A phenylalanine in a loop, close to an alanine-rich helix and flanked by charged residues, is the landmark of this site on the enamine deaminase RidA from Alphaproteobacteria.

The target sequence is: MTKRAIVPPEFRAAAEQLKMSPAIVSGDHVFLTGVTGSDAQGHMPGDPETQIRNAFEKIGLVLRAGGLTFRSVVEMTTYHVGLRDHFDLFDAIRLECFSEPYPAWTAVEVAGLRREGAIVEIRVIASNDPGG

The starting design is a 73-residue minibinder: GNVRRHVFRIDSEDRDRVEEFYESKADYFNEENADSDRRVVASFDDDGDDTVATIYFYGGNFDRLDFYYSLFR

Modelled complex:
Amino acid sequence: MTKRAIVPPEFRAAAEQLKMSPAIVSGDHVFLTGVTGSDAQGHMPGDPETQIRNAFEKIGLVLRAGGLTFRSVVEMTTYHVGLRDHFDLFDAIRLECFSEPYPAWTAVEVAGLRREGAIVEIRVIASNDPGG
Amino acid sequence: GNVRRHVFRIDSEDRDRVEEFYESKADYFNEENADSDRRVVASFDDDGDDTVATIYFYGGNFDRLDFYYSLFR
């Protein structure tokens, strides 16, 4: 079994320079790298809602580049700074993205994320089934 | 001068979207760093069905990896 990268053209230079993949297809699953809520200019918004929505938008962009959708997602791990301050907001936004059957989900609080100002990082694993 | 660059290729059908993405990022960086000698410039040139993109990094003490990291994460 070989692995294959999914690299949206927007992220190609970053993937090459950082030596990491936006997603890897391995067998029946697709493993996405975790993303934070920075915007297209690389700025980290101060507003938590904007960060959460930006993170899901980047996940959607990577999924679409692989012919997948949020319905393909089978597992999500989320890392939060100030989890209890933002959890209800995060929960509401994730329900806009997912439908039944919902992905398996683990949410944890962390002392910090590598990106300064980030309040959330989201990592997903998807089924490699373009039909959903 | 003190310049570094990264060259990569994309399908020309994606050029407008990717060019706008990198020009917006470069403009933001250059505004935030206007008081320094650091500049980022993005250049795109068609080569048949491909487009060749070059990102130029001008100035000293430039951490190019943080520039790319902010786009990815």

All structures and binding changes described here are computational predictions, not observations. At the start, the binder's first strand lies against target residues R12 to Q17, and its first helix reaches target P9, E10 and the loop from A40 to H43. Its second helix sets F72 against the target's phenylalanine, F11.

The first mutant, K25V+R73Q, is predicted to be strongly favorable for binding. Binder K25 hydrogen-bonds to the backbone of target Q41, whereas valine only grazes that loop. At the binder's C-terminus, R73 gives up a salt bridge with target E121 and a hydrogen bond to G34, and Q73 uses its backbone to bond with target T36 and K58. A better-seated terminus may explain the gain, though neither replacement is tested alone. This mutant becomes the parent.

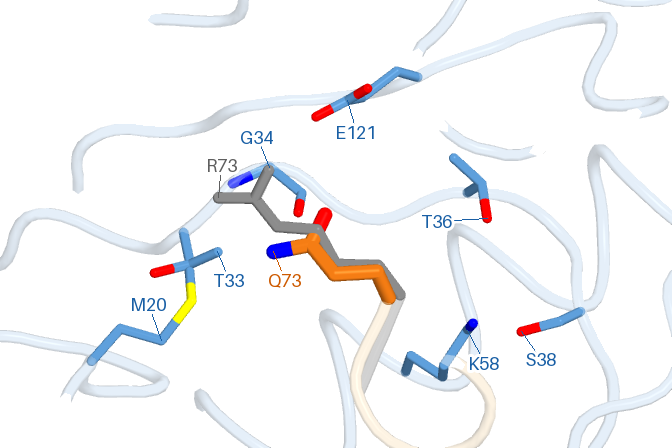
R73Q is shown with the old side chain in gray, the new one in orange, and target residues including G34, T36, K58 and E121 in blue. Throughout, dashed lines are the polar contacts of just the one model drawn; some don't hold up in repeat predictions, and the text doesn't count them.

According to the model, F8H+R17M likely diminishes binding sharply. In the parent, F8 rests on target R12 and A13, and R17 forms a salt bridge with target E10. Histidine is more polar than phenylalanine and methionine has no charge, so both contacts could suffer, but the mutant cannot be placed reliably enough to tell.

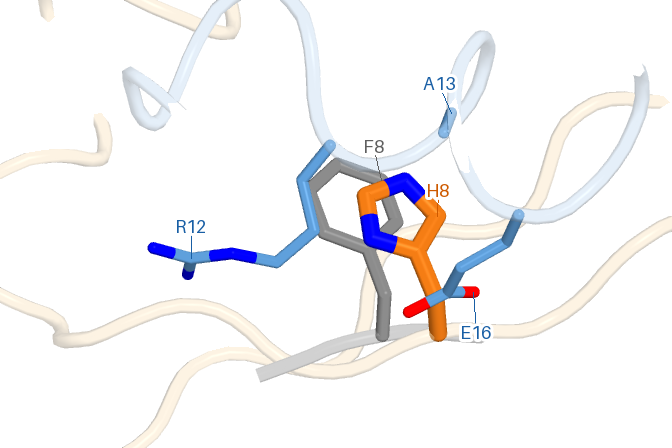
F8H is shown beside target R12, A13 and E16.

The H6L+Y69W mutant is expected to bind far less tightly than the parent. Leucine cannot make the hydrogen bonds that binder H6 forms with target E16 and Q17, and W69 makes only glancing contact where tyrosine lay against target R114. The binder also loses packing on target P9. Either replacement could be responsible, and neither is kept.

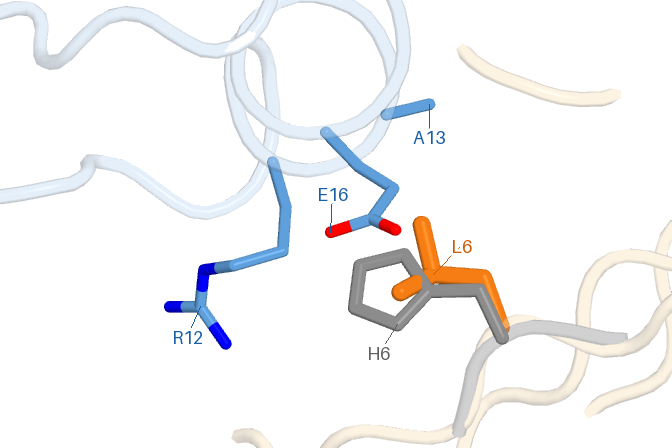
H6L is shown near target R12, A13 and E16, with the old binder superimposed on the new pose.

Y68T is computed to be strongly unfavorable for binding. Binder Y68 covers A13, A14, Q17 and L18 on the target helix. Threonine adds a hydrogen bond to target Q17 but no longer reaches L18, and binder D14 and R17 lose packing on target P9 and E10. The broad ring appears to be worth more here than the extra polar contact.

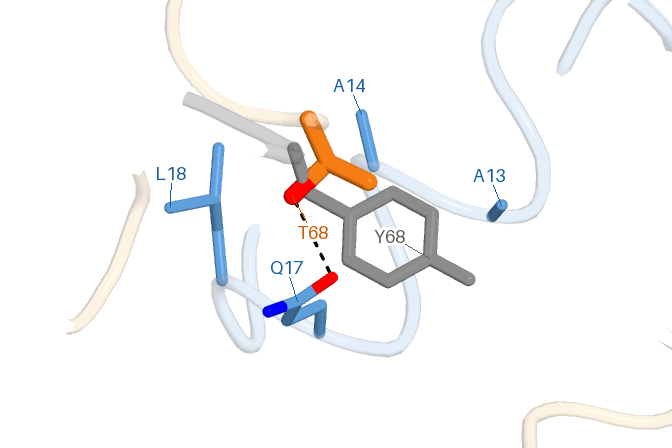
Y68T is shown against target A13, A14, Q17 and L18.

The model suggests that Y22R+Y69W greatly weakens binding. In the parent, Y22 only brushes target E10 and A13, while Y69 leans on target R114. No dependable pose emerges for the mutant, so contacts cannot explain the result. Y69W recurs from an earlier rejected pair, which makes it a suspect without isolating it.

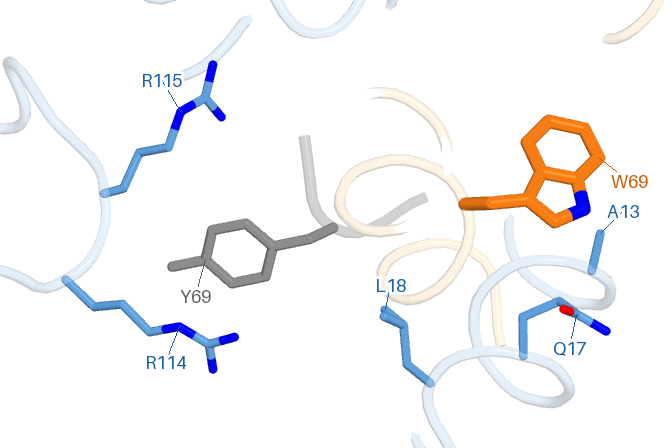
Y69W is shown near target L18, R114 and R115, with the mutant overlaid on the parent's pose.

F21R is predicted to be highly unfavorable for binding. The binder's phenylalanine spans target E10 and A40. Arginine lies against target E10 and F11 but forms no salt bridge, and binder S24 loses its hydrogen bond to target Q41. A plausible cost is a charge brought into the interface without a partner.

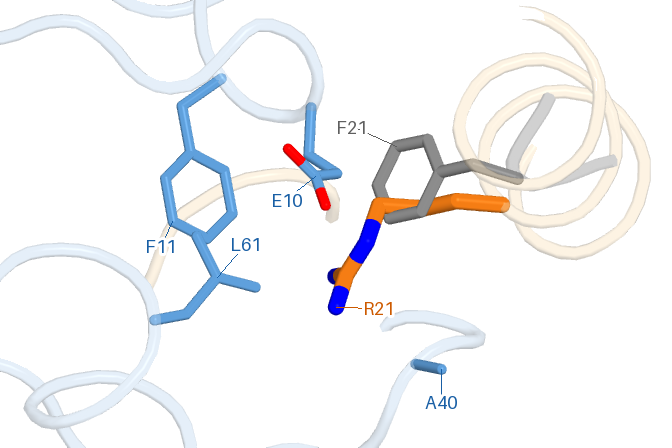
F21R is shown with target E10, F11, A40 and L61.

By the model's account, F8M+Y68T likely reduces binding a great deal. It removes two binder rings from the target helix, F8 from R12 and A13, and Y68 from the stretch between A13 and L18. The mutant's placement is uncertain. Since Y68T is already costly alone, little can be learned about F8M.

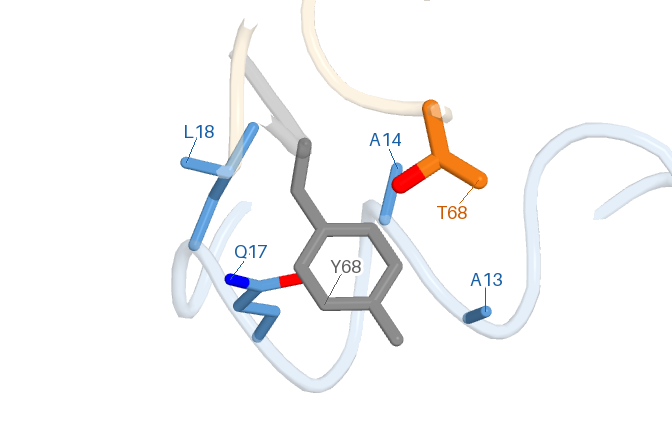
Y68T is shown alongside target A13, A14, Q17 and L18.

The S70F+Q73F mutant is modelled as binding less tightly than the parent. Binder F70 adds packing on target R115, and F73 meets target L18, M20 and T33. The terminal backbone stays bonded to target T36 but loses K58. The added nonpolar contact apparently does not repay that loss or the cost of fitting two rings, and the parent stands.

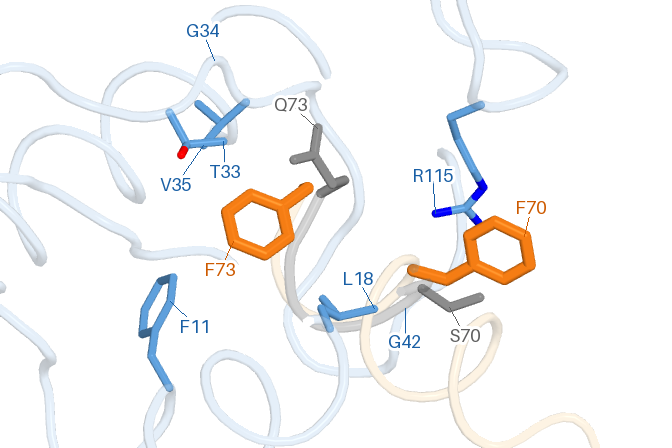
S70F+Q73F is shown among target F11, L18, T33, G42 and R115.

F72M is favorable for binding in the prediction. Methionine keeps the ring's contacts with target F11, A14, M20 and P22, and reaches A15 in place of L18. Binder L65 and Y69 now cover target L18, and S70 settles against target G42. A flexible nonpolar side chain probably fits this pocket better and lets the helix seat around it. F72M is carried forward.

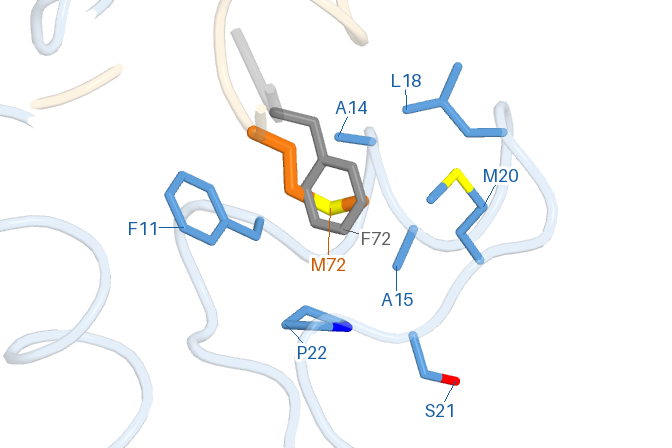
F72M is shown among target F11, A14, A15, L18, M20 and P22.

From what the model says, S70W likely diminishes binding severely. In the parent, S70 sits against target G42 and hydrogen-bonds to S38 and R115. Tryptophan makes its own contacts with target G42 and R115 but loses the bond to S38, while binder L71 leaves target Q41 and M72 leaves target A15. Bulk here seems to unsettle the neighboring residues.

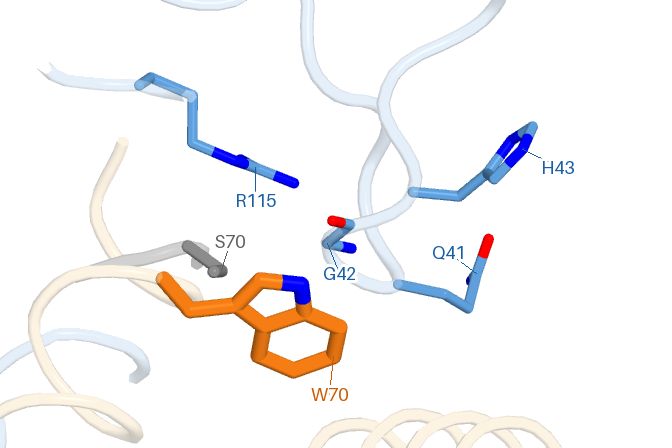
S70W is shown beside target Q41, G42, H43 and R115.

The F21M+Y69S mutant is expected to bind more tightly than the parent. Binder M21 stays on target E10 and lets go of A40. Binder S69 still touches target L18 and now hydrogen-bonds to R114 and R115. Nearby, binder D66 gains a salt bridge with target R115, and Q73 gains a bond to target R114 and packing on M20. A small hydroxyl side chain may make room for this polar network, although the credit belongs to the pair. Both replacements enter the parent.

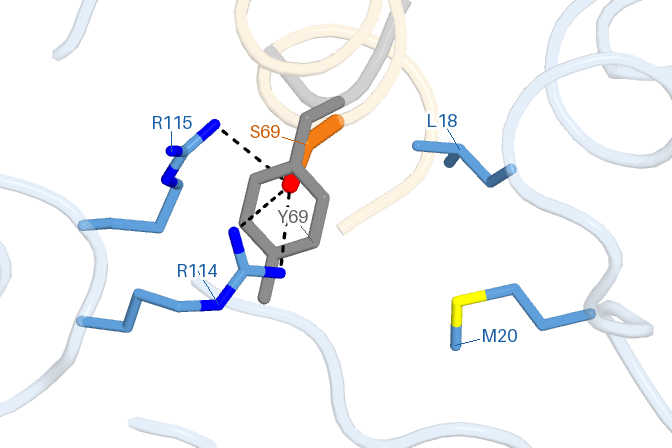
Y69S is shown with target L18, M20, R114 and R115.

L71K+Q73L is computed to be very unfavorable for binding. Binder position 71 shifts from target Q41 to G42. Binder L73 lies against target F11 and M20, but the hydrogen bonds to K58 and R114 disappear, as does the salt bridge from binder D66 to target R115. As with Q73F, nonpolar contact seems a poor trade at the terminus, though the new lysine may contribute.

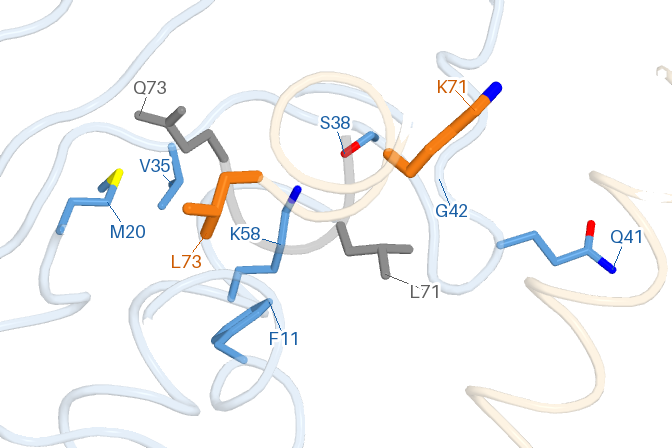
L71K+Q73L is shown near target F11, M20, Q41, G42 and K58.

The model indicates that Y28F+L71F likely weakens binding by a wide margin. Binder F28 keeps its packing on target Q41 and H43 but lacks the hydroxyl to bond with H43. Binder F71 turns from target Q41 toward F11 and A14, and M72 loses target P22. The missing bond, crowding of the methionine pocket, or both could account for this.

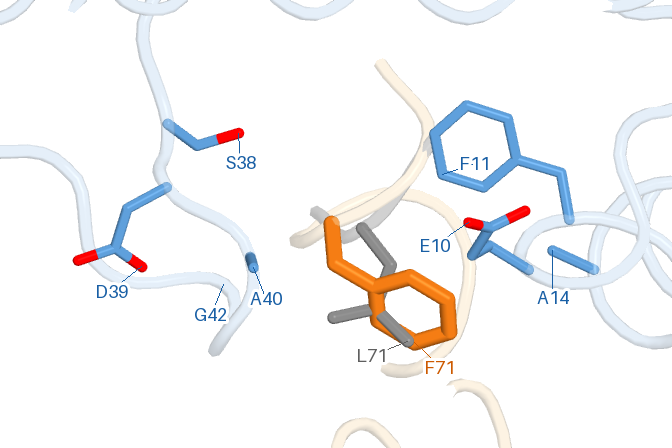
L71F is shown with target F11, A14, S38, A40 and G42.

The V18M mutant is predicted to bind much less tightly than the parent. Valine touches target P9, and methionine extends to E10 as well. However, binder I10 loses its packing on target P9, R17 on target E10, and F8 on target R12. The longer side chain appears to gain its contact by displacing its neighbors.

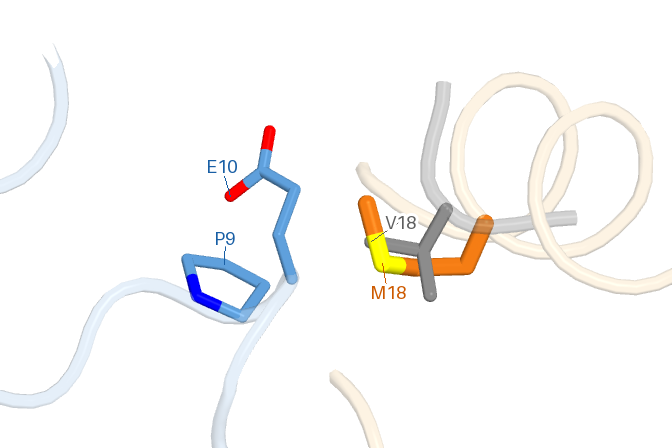
V18M is shown against target P9 and E10.

D14Y+S69W is strongly unfavorable for modelled binding. Binder Y14 rests on target P9, as the aspartate did. Binder W69 covers target L18, M20 and R114 but forfeits the serine's hydrogen bonds to both arginines, and binder H6 loses target E16. This fits a preference for a small polar residue at position 69, with D14Y's share unknown.

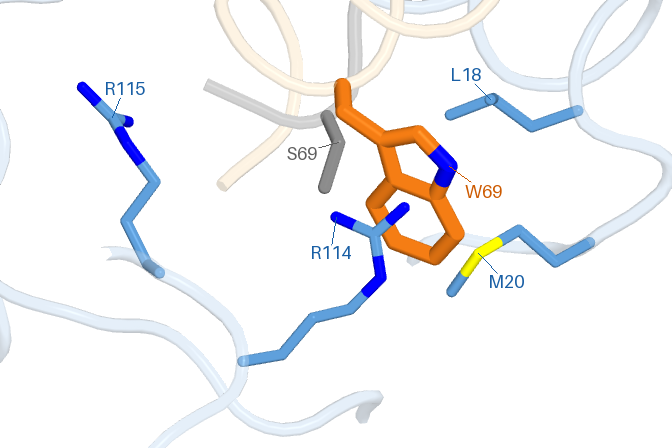
S69W is shown beside target L18, M20, R114 and R115.

Going by the model, S70L+M72F likely diminishes binding greatly. Binder L70 loses the backbone hydrogen bond to target S38 and scarcely meets G42. Binder F72 picks up target L18 and S21 but loses F11. The result agrees with the single replacements, which favored serine over a bulky residue at 70 and methionine over phenylalanine at 72.

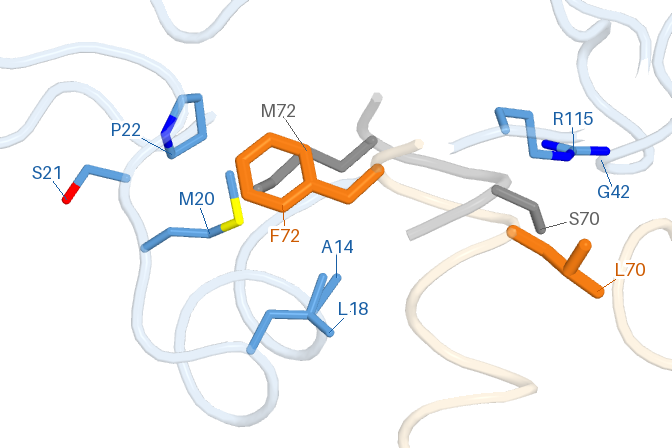
S70L+M72F is shown among target A14, L18, M20, P22, G42 and R115.

The best design carries F21M+K25V+Y69S+F72M+R73Q. It is predicted to bind far better than the starting design, and its interface is modelled with confidence.

Its sequence is: GNVRRHVFRIDSEDRDRVEEMYESVADYFNEENADSDRRVVASFDDDGDDTVATIYFYGGNFDRLDFYSSLMQ

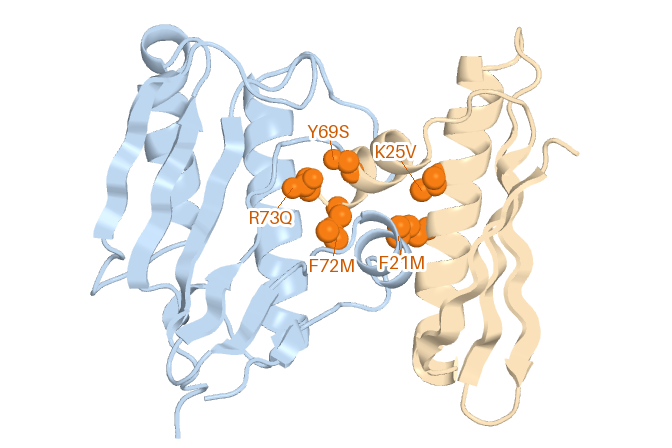
The final complex is shown with the target in pale blue, the binder in pale orange, and side chains that differ from the start as orange spheres.

The predictions favor an interface built around the end of the binder's second helix. Position 72 suits a flexible nonpolar side chain, with methionine fitting among target F11, A14, A15, M20 and P22, and position 68 suits a broad tyrosine across the target helix. Small polar residues are preferred beside them: S70 against target S38 and G42, and S69, supported by D66, facing the target's R114 and R115. A terminal glutamine bonds to target T36, K58 and R114. The evidence for positions 68, 70 and 72 includes single replacements, whereas the choices at 21, 25, 69 and 73 come from pairs.

Elsewhere on the binder, the predictions favor a compact V18 on target P9 and an uncharged residue at 21. Binder H6 and F8 on the target helix, R17 paired with target E10, and Y28 bonded to target H43 look worth keeping, although none is changed alone. The replacements to avoid are tryptophan at 69, bulky side chains at 70, large nonpolar ones at 73, threonine at 68, arginine at 21 and methionine at 18. In these models, extra packing seldom pays when it costs a hydrogen bond or displaces a neighbor.